# Designing a Nanobody Against a Charged, Ridged Surface on a MoaD/ThiS Family Protein

The target is a MoaD/ThiS family protein, and the patch its binder must cover is chemically mixed. Lysines (K13, K14, K42, K43) sit close to acids (D16, E17, D30, D31, E33, E35). Between them lie a few greasy footholds, chiefly V15, L27 and F44, and a strand, L25 to V29, whose backbone can hydrogen-bond. A binder has to match charges of both signs without giving up its grip on the greasy spots.

The binder is a nanobody, and residues are numbered sequentially along each chain. Both the structures and the binding outcomes below are computed from predicted interfaces; nobody has measured them.

Target sequence: MPIHVKLFGDLRKKVDETISGTASLRLNVDDPEIERISDFLKKFNIGENEVYHIFVNTRYAGLTKKVKDGDKVSLFPANMSVLYKWYFKREENE

Starting nanobody: QVQLVESGGGLVQVGGSLRLSCVVSGSFSSPILYGWYRQAPGKRREMVADIYSNGRTIYAGSVKGRFTISRDNAKKTSYLQMNNVKPEDTGVYYCRLLYQDDYWGQGTQVTVSS

Folding the sequences together gives this model.
Amino acid sequence: MPIHVKLFGDLRKKVDETISGTASLRLNVDDPEIERISDFLKKFNIGENEVYHIFVNTRYAGLTKKVKDGDKVSLFPANMSVLYKWYFKREENE
Amino acid sequence: QVQLVESGGGLVQVGGSLRLSCVVSGSFSSPILYGWYRQAPGKRREMVADIYSNGRTIYAGSVKGRFTISRDNAKKTSYLQMNNVKPEDTGVYYCRLLYQDDYWGQGTQVTVSS
Repeated sequence: MPIHVKLFGDLRKKVDETISGTASLRLNVDDPEIERISDFLKKFNIGENEVYHIFVNTRYAGLTKKVKDGDKVSLFPANMSVLYKWYFKREENE
Repeated sequence: QVQLVESGGGLVQVGGSLRLSCVVSGSFSSPILYGWYRQAPGKRREMVADIYSNGRTIYAGSVKGRFTISRDNAKKTSYLQMNNVKPEDTGVYYCRLLYQDDYWGQGTQVTVSS
């Protein structure tokens, strides 16, 4: 079972250089060499300084967070504001 | 539905060459990447090479300079050219496609004989 990754803002361009608009890019990645968030970043040539906020299953996480099959990962770039209050309020009520 | 079929595996002598092909069938747009991975008996599956839509390539250190990955988007095909093969290259080689989801082939055996 893969990990479910959402890329926001300019991070999406690391995967699809032609992307436009504001919608996240969703990937379902089943890669045995990806064990932590940092492994995903290396695989897609995303610098650690390009990612400012990391969420795993709606909880804030760091670069060394281990991921497992079924985890939902959201990555936000350094140059993007995150309305975390709106995002987390919604997840808490669900 | 997306299916990946590897071909070109077999027996090859140490120092020899072999070309693997992976033909993808099914409905999809341009893939994000094609990959080749391998698994020796009793070992975990490991990356051999990835090639991205922009042409960027990543190689495992053990194959760099000897193996070349390429892709032909019109034919929906990826290739792994294996040169100067070594006994440690023996294993089952799996092709990989990442479009939105990750897809894996069934594998093709490569055996390097000394």

In the starting model, the CDR3 residues R96, L98, Q100, D101 and D102 line up along D31, F44, N28 and D30. CDR2 reaches K43 and N45 through D50, Y52 and R56. Each candidate below was compared with the baseline, meaning the best design so far.

## 1. L98Y

L98, in CDR3, packed against the target's F44. This substitution put a larger aromatic residue with a polar hydroxyl in its place.

Binding call for L98Y: predicted to be much weaker than the baseline. The model no longer settled on a reliable placement, so there are no new contacts to read. Tyrosine's extra bulk may not fit where leucine sat. The baseline stayed as it was.

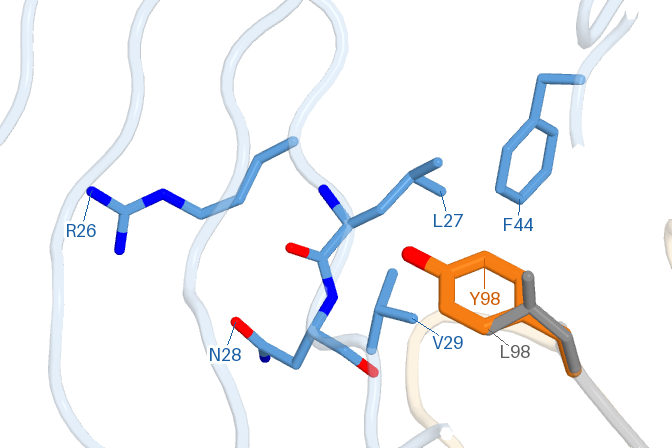
L98Y in close-up, laid onto the earlier design's pose, with the old side chain in gray, the new one in orange and target residues including L27, N28 and F44 in blue. Here and below, any dashes link polar atoms that lie close in one sampled model; the text follows the consensus of the predictions, so the two can differ.

## 2. Y52E/R96N

Two substitutions came together. Y52, in CDR2, hydrogen-bonded to the backbone of K43 and packed on F44. R96, in CDR3, formed a salt bridge with D31 and packed on it, despite sitting near the like-charged K43.

With Y52E/R96N, the complex was predicted to form far less readily. Again no trustworthy pose emerged. The pair removed an aromatic ring beside F44 and a positive charge beside D31, and either loss could plausibly hurt; this candidate can't separate them. The baseline was unchanged.

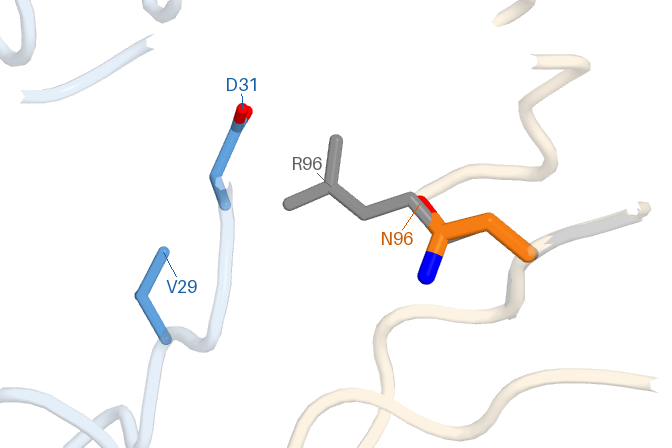
R96N in close-up, laid onto the earlier design's pose, with the target's V29 and D31.

## 3. S53W

S53, in CDR2, only grazed the target's V15. Tryptophan is far larger and mostly greasy, with one polar group on its ring.

The S53W variant was predicted to gain affinity for the target. W53 packed on V15 and E17, and its side chain hydrogen-bonded to the backbone of K14 and V15. There were costs: L33 lost its packing on F44, N54 its hydrogen bond to E17, and D101 its packing on N28. The likely reason for the net gain is that a large side chain filled space that serine had left nearly empty. S53W was carried forward into the baseline.

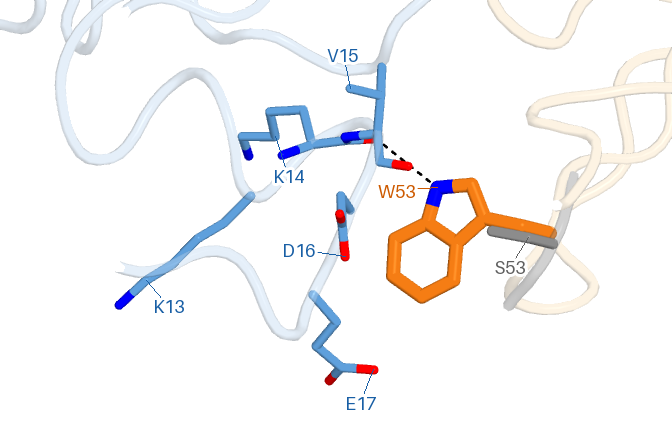
S53W in close-up, with target residues including K14, V15 and E17.

## 4. L98Y, on the new baseline

The leucine-to-tyrosine substitution was tried again, now with W53 present. L98 still packed on F44.

Summed up in a word, the prediction was "worse", and by a wide margin. The model again found no dependable pose. The added tryptophan did not make tyrosine acceptable here, which fits the idea that this spot suits leucine's size. The baseline kept L98.

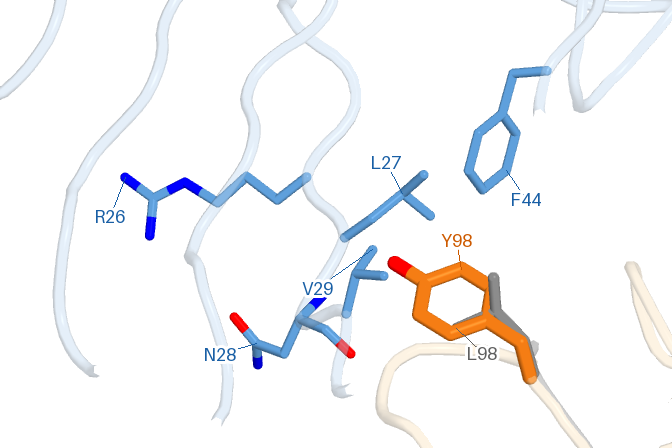
L98Y in close-up, laid onto the earlier design's pose, with target residues including L27, N28 and F44.

## 5. D101T

D101, in CDR3, hydrogen-bonded to the target's N28. Threonine is uncharged but can also hydrogen-bond.

In the event of D101T, affinity was predicted to fall sharply, with no confident placement of the complex. The contacts don't explain why, since threonine could in principle serve N28 too. The baseline kept D101.

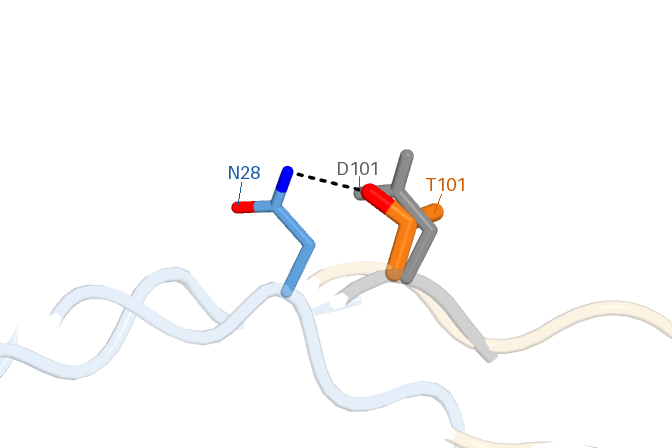
D101T in close-up, with the target's N28.

## 6. T57I

T57, in CDR2, had no steady contact with the target. The substitution exchanged a small polar side chain for a greasy one.

T57I was a predicted gain for binding. I57 made no steady contact either; the one recorded change was that Y52 now packed on K43. Any benefit would have to be indirect, and the contacts do not show how it arises. T57I joined S53W in the baseline.

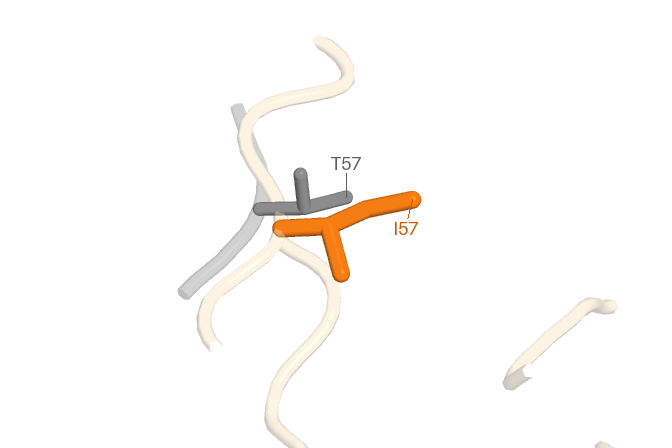
T57I in close-up, where no target residue is close enough to be drawn.

## 7. D102H

D102, in CDR3, was busy. Its backbone paired with the backbone of N28, while its side chain hydrogen-bonded to the backbone of D30 and packed on that residue.

Binding call for D102H: predicted to be much weaker than the baseline. No reliable pose survived. Histidine is bulkier than aspartate and probably could not reproduce its compact polar contact with D30. The baseline kept D102.

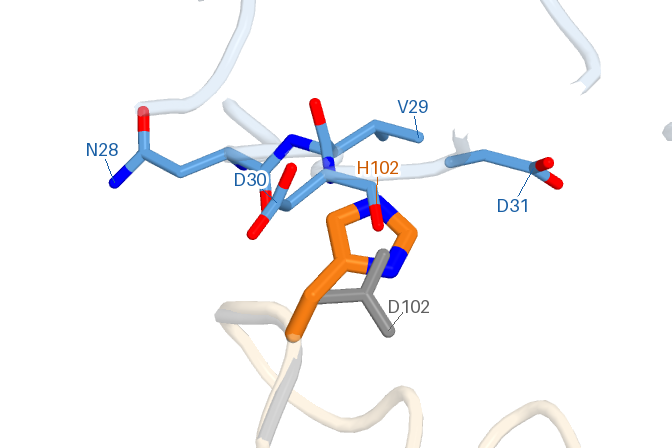
D102H in close-up, laid onto the earlier design's pose, with the target's N28, V29, D30 and D31.

## 8. L98R/D101E

This candidate changed two CDR3 positions at once. L98 packed on F44, and D101 hydrogen-bonded to N28. Arginine brought a positive charge to the first site, and glutamate lengthened the acid at the second.

With L98R/D101E, the complex was predicted to form far less readily, and its placement was not credible. A charged side chain is a poor replacement for a greasy one against F44, which may be part of the reason, but the share due to D101E is unknown. Neither substitution was kept.

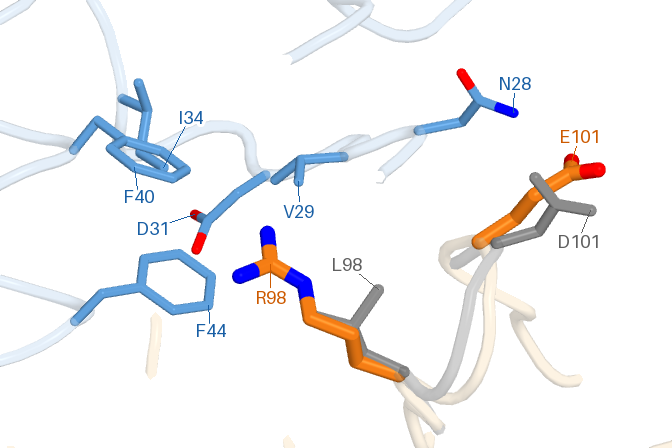
L98R and D101E in close-up, laid onto the earlier design's pose, with target residues including N28, D31 and F44.

## 9. Q100R

Q100, in CDR3, touched the target through its backbone, which paired with the backbone of N28. Its side chain had no listed contact.

The Q100R variant was predicted to gain affinity. The backbone pairing with N28 remained, and the new side chain formed a salt bridge with D16 and packed on L25. Y52 lost its packing on K43. Opposite charges meeting at D16 probably account for the improvement. Q100R entered the baseline alongside S53W and T57I.

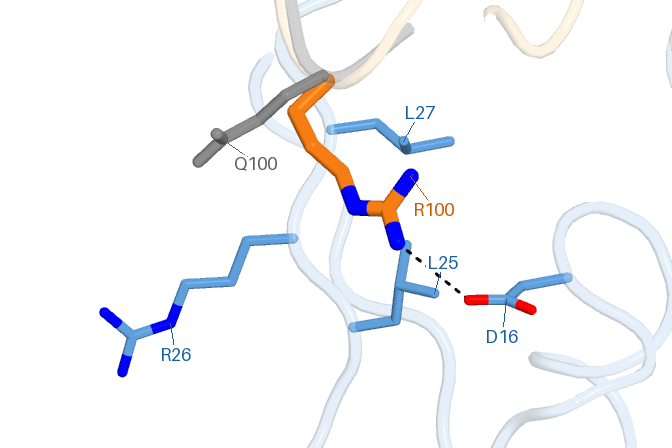
Q100R in close-up, with the target's D16, L25, R26 and L27.

## 10. Y52A

At this stage Y52 hydrogen-bonded through its side chain to the backbone of K43. Alanine removed nearly all of that side chain.

In a word, the prediction was "worse", again by a large margin. A52 had no steady target contact, and W104 lost its hydrogen bond to D30. I32 gained packing on F44, which was evidently not enough. The likely cause is the loss of the large aromatic side chain. The baseline kept Y52.

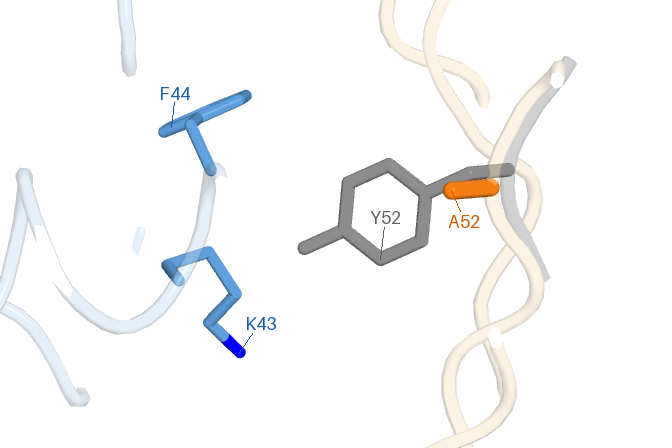
Y52A in close-up, with the target's K43 and F44.

## 11. Y99F

Y99, in CDR3, only skimmed L27. The substitution removed its hydroxyl and nothing else.

In the event of Y99F, affinity was predicted to stay about where it was. F99 skimmed L27 in the same way, as might be expected if the hydroxyl was doing no work at the interface. The baseline kept Y99.

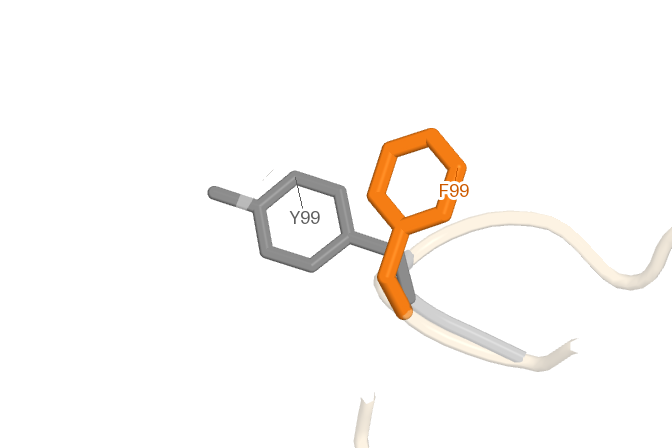
Y99F in close-up, where no target residue is close enough to be drawn.

## 12. Y52F/R96Y

Y52 hydrogen-bonded to the backbone of K43, and R96 held its salt bridge and packing on D31. This candidate kept a ring at 52 but replaced the charge at 96 with a second ring.

Y52F/R96Y was a large predicted loss for binding. F52 packed on K43 and F44, but Y96 merely brushed N28, V29 and D30. Y37 also lost its packing on P32, and M47 its contacts with E33. Losing the positive charge opposite D31 is a plausible reason, though the pair was not tested apart. The baseline kept both original residues.

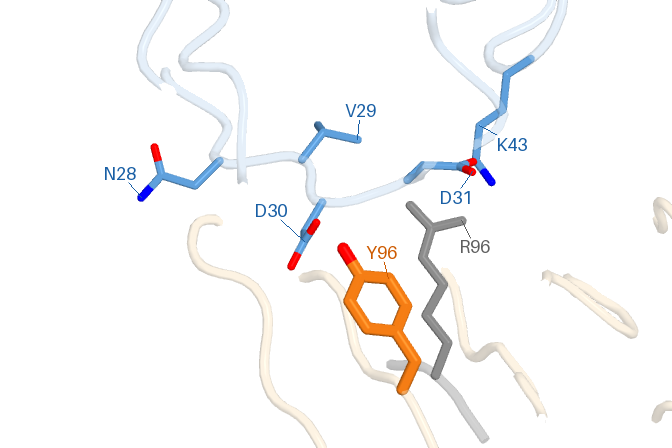
R96Y in close-up, with target residues including D30, D31 and K43.

## 13. R56E

R56, in CDR2, used its side chain to hydrogen-bond to the backbone of K42 and K43, and it packed on N45. Glutamate is shorter and carries the opposite charge.

Binding call for R56E: predicted to be much weaker than the baseline, with no dependable pose. An acid near two lysines sounds attractive, but the shorter side chain probably could not replace arginine's reach along the backbone. The baseline kept R56.

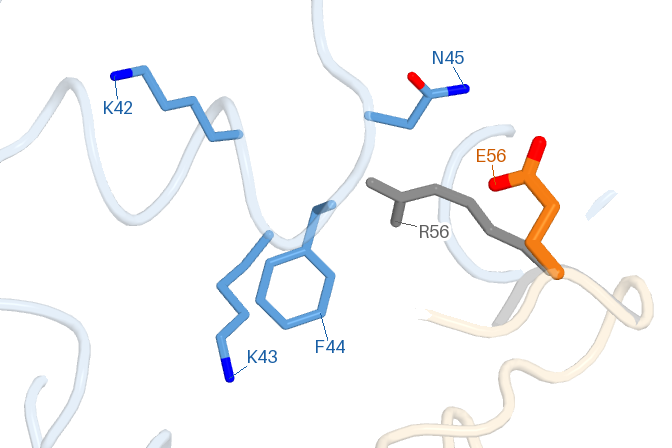
R56E in close-up, laid onto the earlier design's pose, with the target's K42, K43, F44 and N45.

## 14. Y52F/D101T

Two familiar positions changed together. Y52 hydrogen-bonded to the backbone of K43, and D101 hydrogen-bonded to N28.

With Y52F/D101T, the complex was predicted to form more readily. F52 packed on K43 and F44, while T101 kept the hydrogen bond to N28 and packed on it as well. I32 gained packing on F44, and W104 lost its hydrogen bond to the backbone of D30. The extra packing may outweigh the lost polar contacts, but the credit can't be divided. D101T alone had fared badly on an earlier baseline, so its effect seems to depend on context. Both substitutions were carried forward.

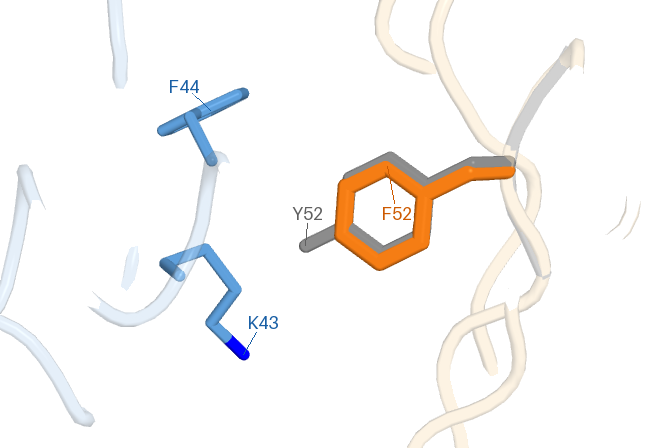
Y52F in close-up, with the target's K43 and F44.

## 15. L98V

L98 still packed on F44. Valine is also greasy, only slightly smaller.

The L98V variant was predicted to lose a great deal of affinity, and no confident pose was found. Valine's shorter side chain may fill the space beside F44 less well. The baseline kept L98.

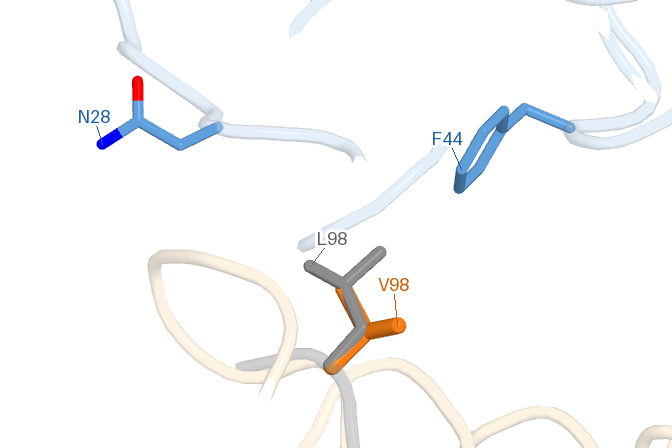
L98V in close-up, laid onto the earlier design's pose, with the target's N28 and F44.

## 16. I32L/D102G

I32, in CDR1, packed on V15, L27 and F44. D102 paired with N28 through its backbone, and its side chain hydrogen-bonded to the backbone of D30 and packed there. Glycine stripped that side chain away.

In a word, the prediction was "worse", by a wide margin. L32 kept V15 and F44 but lost L27, and G102 kept only the backbone pairing with N28. W53 lost its hydrogen bond to K14's backbone, and R96 its packing on D31. Y37 gained a hydrogen bond to D31, and W104 gained packing on D30. Losing the aspartate side chain is a likely contributor, though I32L cannot be ruled out. Neither change was kept.

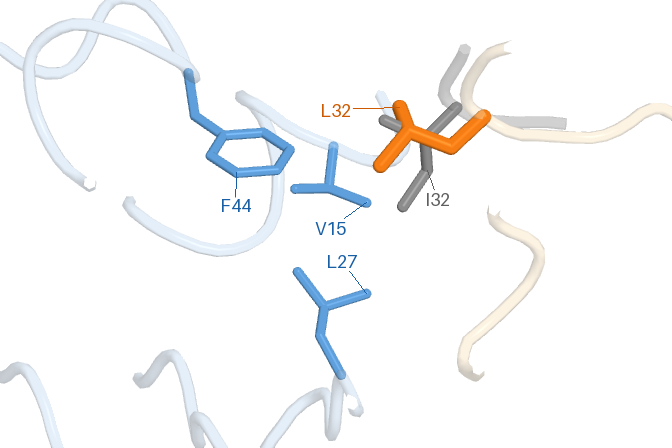
I32L in close-up, with the target's V15, L27 and F44.

## The final design

The best design overall was the baseline from candidate 14, carrying Y52F, S53W, T57I, Q100R and D101T. It was predicted to bind far better than the starting nanobody, with a confidently modelled interface.

Final nanobody: QVQLVESGGGLVQVGGSLRLSCVVSGSFSSPILYGWYRQAPGKRREMVADIFWNGRIIYAGSVKGRFTISRDNAKKTSYLQMNNVKPEDTGVYYCRLLYRTDYWGQGTQVTVSS

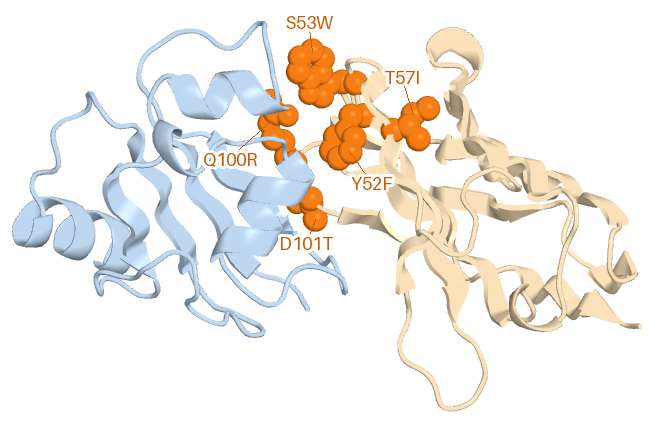
The whole final complex, with the target in pale blue, the binder in pale orange and the side chains that differ from the start shown as orange spheres.

## What this target wants from a binder

The predictions favor leucine at binder position 98, against the target's F44. Tyrosine and valine each failed there alone, and arginine failed as part of a pair. Position 52 favors an aromatic ring near K43 and F44: alanine did badly, while phenylalanine appeared in one improved pair and one weakened pair. A large aromatic at 53 is favored over serine, reaching V15 and E17.

Charge should be matched locally. Arginine at 100 is favored opposite D16, and arginine at 56 along the backbone of K42 and K43. Keeping arginine at 96, opposite D31, looks prudent, although both replacements came with a change at 52. Aspartate at 102 also looks worth keeping for its contacts with D30, since histidine failed alone and glycine failed in a pair.

Position 101 is less settled: threonine lost alone but was part of a later gain. Isoleucine at 57 is favored without a visible reason, and the hydroxyl at 99 seems dispensable. Above all, the predictions advise against disturbing the leucine at 98, or trading a well-placed arginine for an acid merely because lysines are nearby.